# Substitutions in a minibinder against an HTH arsR-type domain-containing protein

The target was an HTH arsR-type domain-containing protein.

Target sequence: MSTLKTARGHAKRQLGRPRMPEWRKVLRAIENGARGVKEIASLARVPGRNMGTHLSTLRKRGFIKGYKDEMRVTANGRRELREGHGRYKKSR

Starting binder sequence: MTLKELFELQYEEYKEFIENGAEKDDEELLEDMFEDHAEDGLGITDKKEIKKKAKEFVEYVKEKLSQ

Here is the predicted structure of the unmutated complex.
Amino acid sequence: MSTLKTARGHAKRQLGRPRMPEWRKVLRAIENGARGVKEIASLARVPGRNMGTHLSTLRKRGFIKGYKDEMRVTANGRRELREGHGRYKKSR
Amino acid sequence: MTLKELFELQYEEYKEFIENGAEKDDEELLEDMFEDHAEDGLGITDKKEIKKKAKEFVEYVKEKLSQ
């Protein structure tokens, strides 16, 4: 039994943490300045063929707004990136 | 913006998805793409109207891709 149960209710245990979902990798790439399908796919290491689905997911969740070079991560998207930090295995 | 302008903008984005490996006939994605921008782009909040115009966008893309 872990005597330090402090993170049990807010994040998964360090052991067995899941890999970051692709939509979240896309969100992080956009926050880091990637724009356009090729740039986002390369930086996020996510297949370009799925990019439309991921961008739609992010828009539906309110994490991004705008088009093309004016696409930006919203305050909610930045909150997701901060609060999800450490929830997932590190991705190279 | 106008409906025509949004159709054209979304069609250009869809062409970019296709160039990067997306399916040419992904009607579900096309409807999602339109619906994602209906309020911000057109000011429409009526869900029945948004759904109807999303299907019009699908037909617009099919016609454009067949040219």

Every structure and outcome below was computed, and none was measured.

## The two binder helices

Predicted binding after N20E+D36Y was far worse than that of the starting design. Binder Asn20, on helix 1, had rested against target Val37 and Gly48, with a backbone hydrogen bond to Arg49. Binder Asp36, on helix 2, had hydrogen-bonded to target Ser56 and formed a salt bridge with Lys60. The mutant had no reliable pose, and neither substitution could be blamed alone.

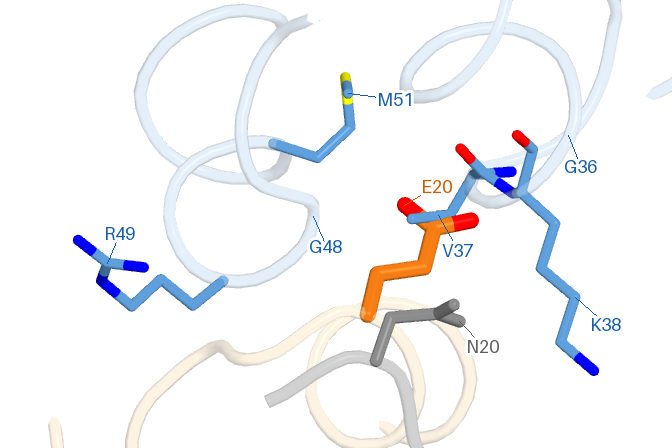
N20E overlaid on the earlier pose, with the old side chain gray, the new one orange, and target residues including Val37, Gly48 and Arg49 blue. These views use one predicted model apiece and draw its polar contacts as dashes; the text goes by what most predictions agree on, which may be fewer bonds.

With L6G, the binder's modelled hold on the target loosened sharply. Binder Leu6 had only grazed target Tyr67, so lost contact hardly explained the result. Glycine may have destabilized helix 1 or removed packing within the binder.

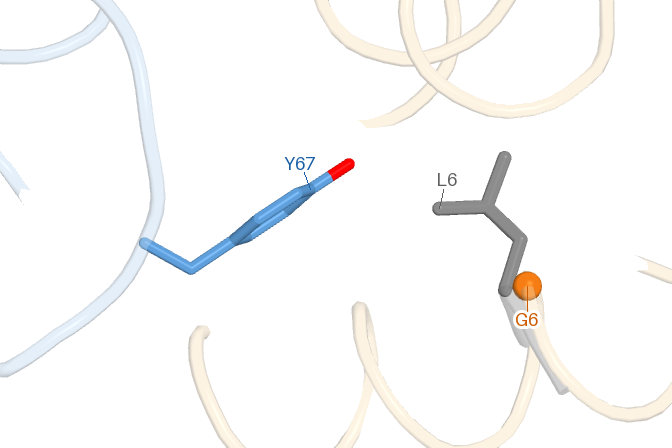
L6G beside target Tyr67.

Once D36W was made, the predicted interaction was severely undermined. The small carboxylate of binder Asp36 had engaged target Ser56 and Lys60 while lying against Arg59. Tryptophan probably suited this basic patch poorly, being both bulky and uncharged.

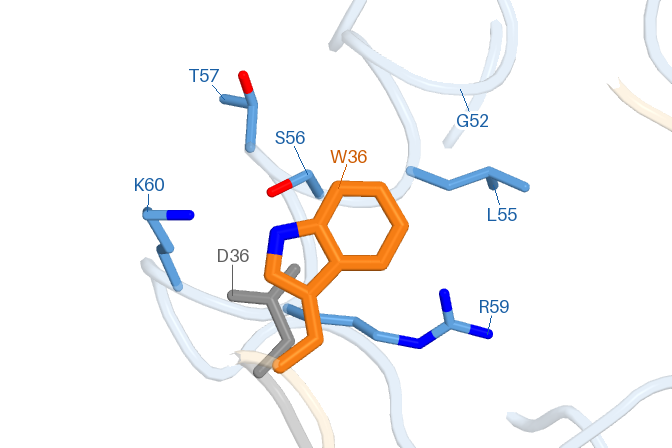
D36W near target Ser56, Arg59 and Lys60.

A quick pass on E13D+F17Q suggested great harm to computed binding. Binder Glu13 had formed a salt bridge with target Arg59, and binder Phe17 had covered target Val37, Gly52 and Leu55. A shorter acid might have fallen short of the arginine, and a polar amide was likely a poor cover for that nonpolar surface.

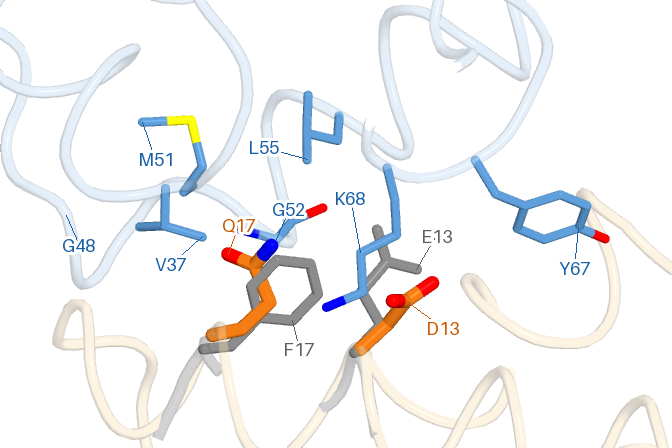
E13D+F17Q with target Val37, Gly52, Leu55 and Tyr67.

With D32E applied, binding was predicted to be reduced. Binder Glu32 kept the salt bridge that Asp32 had made to target Lys60 and added packing against it, but binder Asp36 lost its own bridge to that lysine. The longer side chain apparently upset an arrangement in which two acids shared one positive charge.

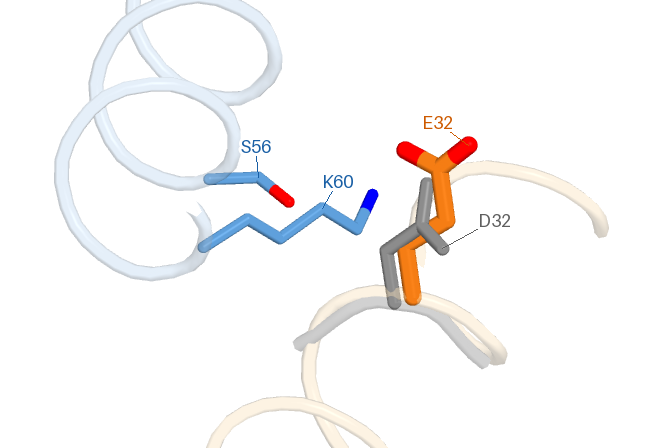
D32E beside target Ser56 and Lys60.

Due to N20Y+H37F, the modelled interaction was badly undermined, leaving no dependable pose. Binder His37 had lain against target Arg59 and Tyr67 and hydrogen-bonded to the tyrosine, which a phenylalanine side chain cannot do. A rigid ring replacing binder Asn20 may also have crowded target Val37 and Gly48.

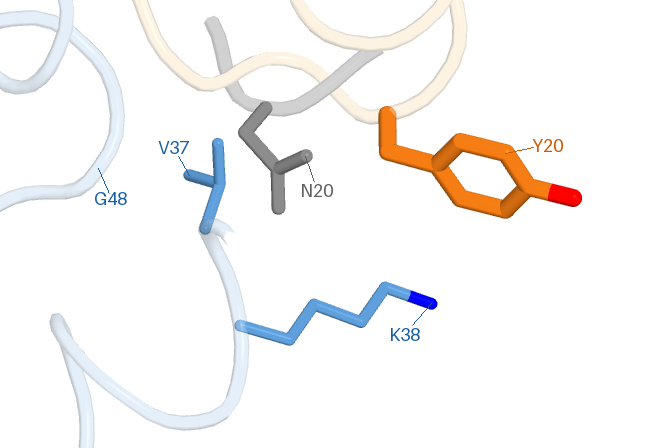
N20Y near target Val37, Lys38 and Gly48.

Computed binding after E16L+D36N fell far below that of the running best. Binder Glu16 had hydrogen-bonded to the backbone of target Val37 and paired with Lys68, while binder Asp36 had paired with target Lys60. Each substitution removed a negative charge facing a lysine, a plausible cause, although their effects were not separated.

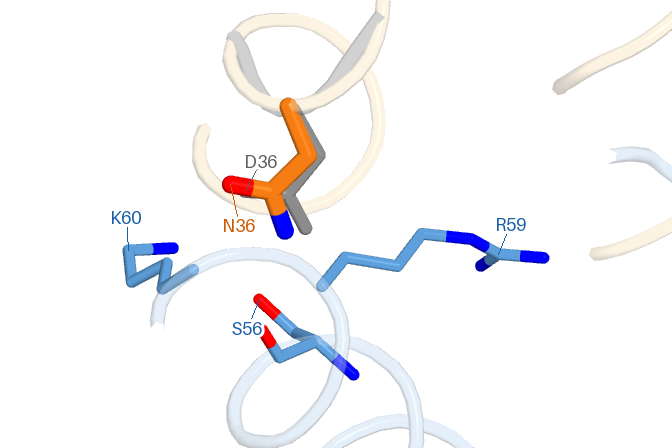
D36N with target Ser56, Arg59 and Lys60.

## Around target Val37 and Gly52

With F17L+N20D, the predicted hold became much looser. Leucine kept binder position 17 hydrophobic but offered less surface than phenylalanine to target Val37, Gly52 and Leu55. Aspartate at binder position 20 may have paid a price for shedding water beside target Val37, where neutral asparagine had sat.

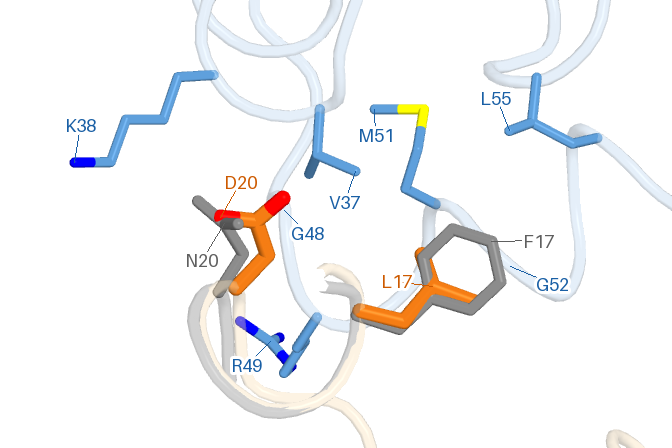
F17L+N20D with target Val37, Gly48, Gly52 and Leu55.

Once E13D+E16N was made, the computed interaction was greatly weakened. The two binder glutamates had reached target Arg59 and Lys68, respectively. Both replacements were shorter and one was neutral, so the salt bridges from helix 1 were probably harder to form.

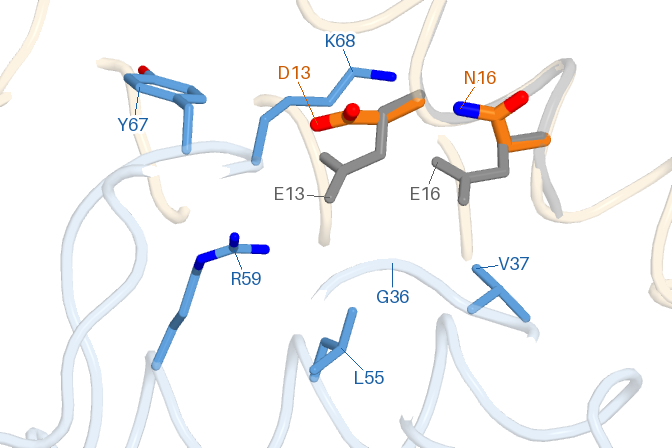
E13D+E16N near target Val37, Arg59 and Lys68.

On a quick pass, F17H+L29H seemed to hurt predicted binding severely. Binder Phe17 and Leu29 had converged on target Gly52 from different helices. Glycine leaves a helix surface open to close nonpolar packing, which two polar histidines presumably supplied less well.

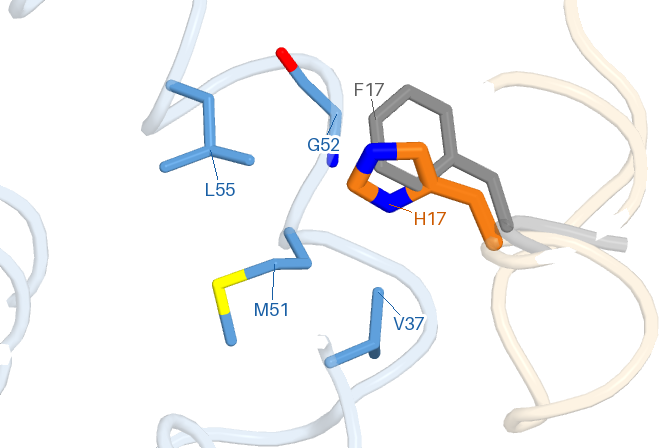
F17H against target Val37, Met51, Gly52 and Leu55.

With L29H applied alone, expected binding was also greatly reduced, and the binder could not be placed reliably. Replacing binder Leu29 was therefore damaging even with Phe17 intact. Histidine's polarity or flat shape may have spoiled the fit over target Gly52.

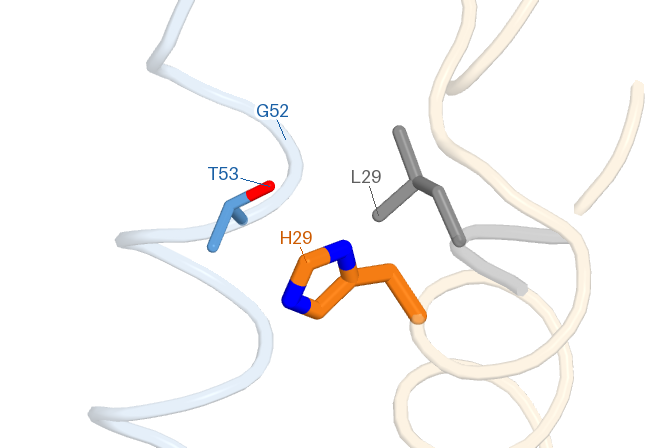
L29H beside target Gly52 and Thr53.

## Along helix 1 and across to helix 2

Due to L6F, the predicted interaction was heavily undermined. The marginal contact of binder Leu6 with target Tyr67 again explained little. Since both glycine and phenylalanine fared badly, leucine's size may have mattered to the binder's own packing.

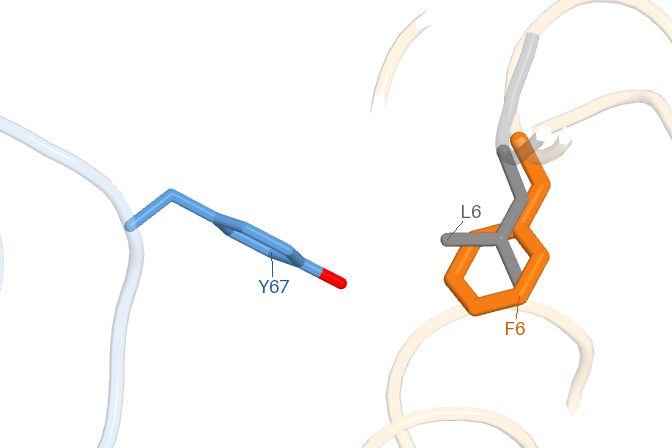
L6F beside target Tyr67.

Modelled binding after L9I+N20L was better than that of the running best, and this mutant took its place. Binder Ile9 touched target Tyr67, as leucine had. Binder Leu20 retained the contacts with target Val37 and Gly48 and the backbone hydrogen bond to Arg49, and also reached Lys38. Elsewhere, binder Phe17 gained contact with target Met51, while binder Glu16 lost its packing and hydrogen bond with target Val37. Broader nonpolar packing around position 20 was a plausible explanation, though neither substitution was tested alone.

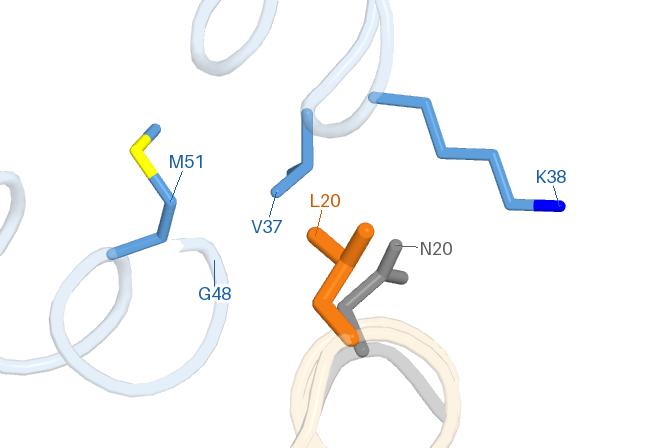
N20L with target Val37, Lys38, Gly48 and Met51.

With I9W+E13I, the computed hold loosened drastically relative to the new running best. Tryptophan may have been too large for the place binder Ile9 occupied against target Tyr67. Isoleucine at binder position 13 also removed the acid that had paired with target Arg59.

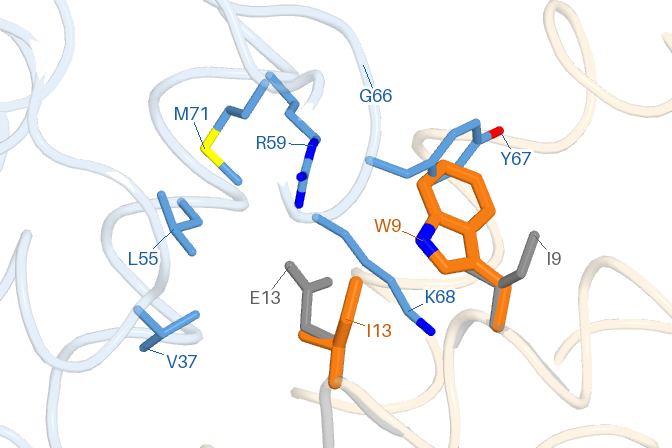
I9W+E13I near target Val37, Arg59, Tyr67 and Lys68.

Once F17M+E19Q was made, the predicted interaction was strongly undermined. Binder Phe17 had spanned target Val37, Met51, Gly52 and Leu55, whereas binder Glu19 had only brushed target Lys38. Exchanging the broad ring for a flexible chain seemed the likelier cause, but the lost charge could have contributed.

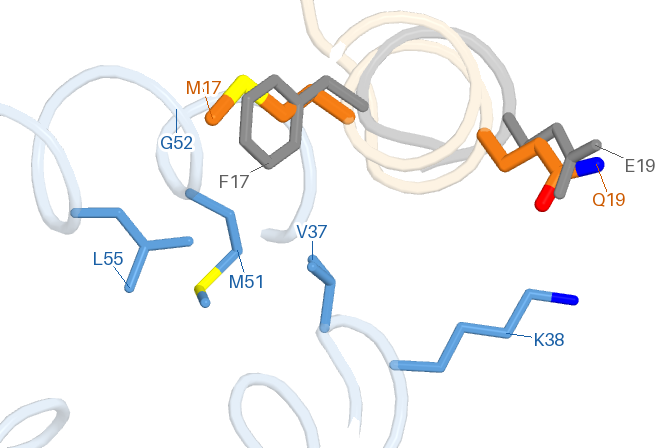
F17M+E19Q with target Val37, Lys38, Met51 and Leu55.

A quick pass on L29H+D32N pointed to much poorer modelled binding. The mutant put histidine where binder Leu29 had met target Gly52, and neutralized binder Asp32, a partner of target Lys60. L29H had already been harmful alone, so the cost of D32N remained unknown.

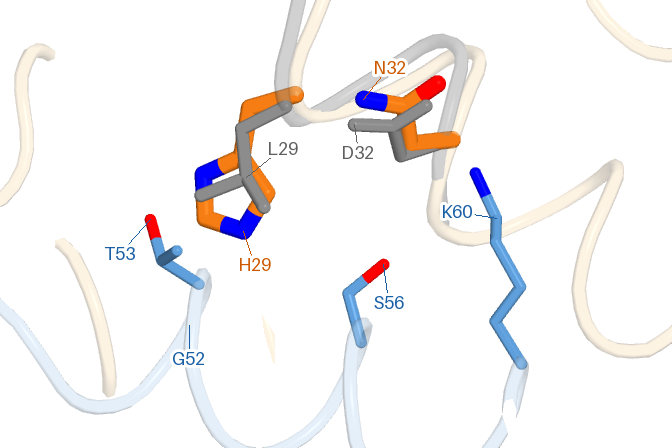
L29H+D32N near target Gly52, Thr53, Ser56 and Lys60.

## The target loop from Lys65 to Lys68

With D40E applied, predicted binding was enhanced, and the substitution joined the running best. Binder Asp40 had formed a salt bridge with target Lys65; Glu40 instead hydrogen-bonded to the backbone of target Gly66 and leaned on Tyr67. Binder Ile9 gained contact with target Lys68, and the backbone of binder Gly41 hydrogen-bonded to target Tyr67. The extra methylene apparently allowed a better fit along the loop, even though binder Glu13 lost its bridge to target Arg59.

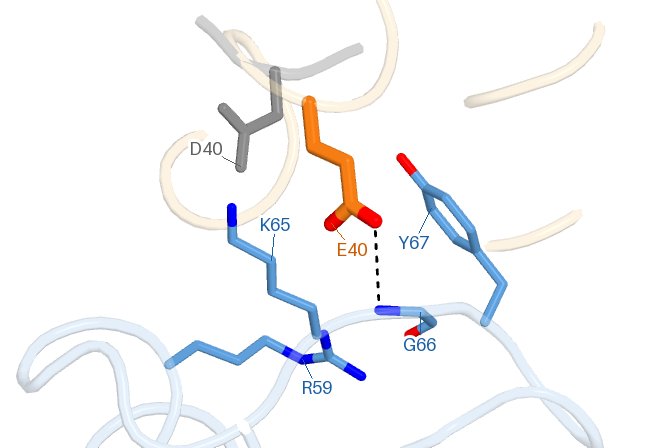
D40E with target Arg59, Lys65, Gly66 and Tyr67.

Due to Y11A+H37M, the computed interaction was reinforced, and both substitutions were kept. Binder position 11 had no lasting target contact before or after. Binder His37, by then hydrogen-bonded to target Arg59, gave way to a methionine that lacked this bond but still lay against Arg59 and Tyr67. Binder Glu40 shifted its packing from target Tyr67 to Lys65, and binder Gly41 lost its hydrogen bond. Flexible methionine may have fitted better, or alanine may have favored helix 1; the contacts did not settle the matter.

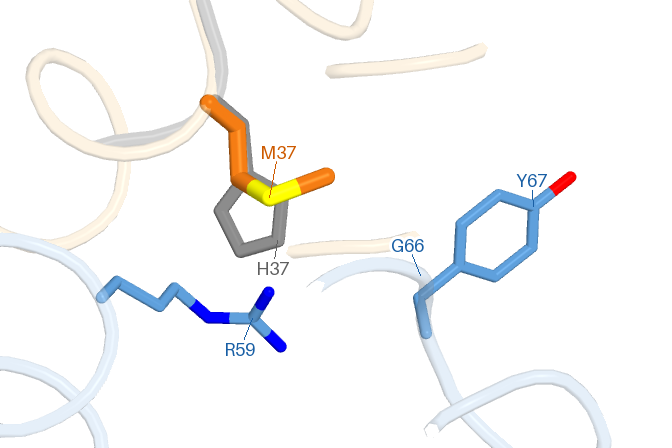
H37M beside target Arg59, Gly66 and Tyr67.

## The whole interface

The best design carried L9I+Y11A+N20L+H37M+D40E. It was predicted to bind far better than the starting design, with a confidently modelled interface.

Final binder sequence: MTLKELFEIQAEEYKEFIELGAEKDDEELLEDMFEDMAEEGLGITDKKEIKKKAKEFVEYVKEKLSQ

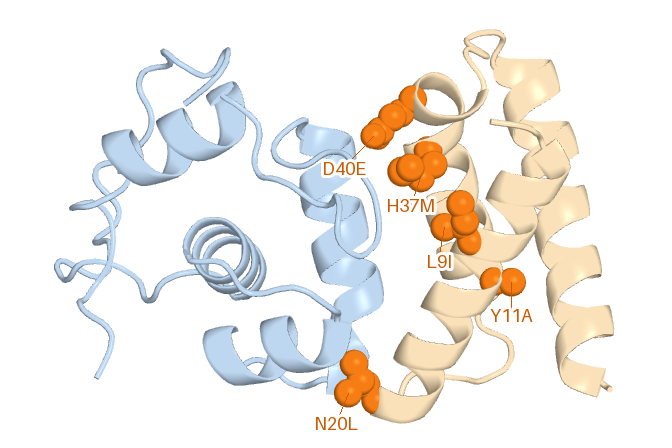
The final complex, with the target pale blue, the binder pale orange and the side chains that differ from the start as orange spheres.

The predictions favored nonpolar cover for the target surface around Val37 and Gly52. Binder Phe17 supplied a broad ring over target Val37, Met51, Gly52 and Leu55, flanked by binder Leu29 and Leu20, the latter with a backbone hydrogen bond to target Arg49. Medium-sized hydrophobic residues, binder Ile9 and Met37, met target Tyr67, although these and Leu20 each arrived as part of a pair.

Around that surface, the predictions favored acids of suitable length: short binder Asp32 and Asp36 sharing target Lys60, and the longer binder Glu40 reaching the backbone of target Gly66. In the final model, binder Glu19 also paired with target Lys38, and binder Glu13 lay against target Val37.

Single substitutions argued against glycine or phenylalanine at binder position 6, histidine at 29, glutamate at 32 and tryptophan at 36. Less directly, the predictions for paired substitutions discouraged replacing binder Phe17, Glu13 or Glu16, or putting an acid or an aromatic ring at position 20.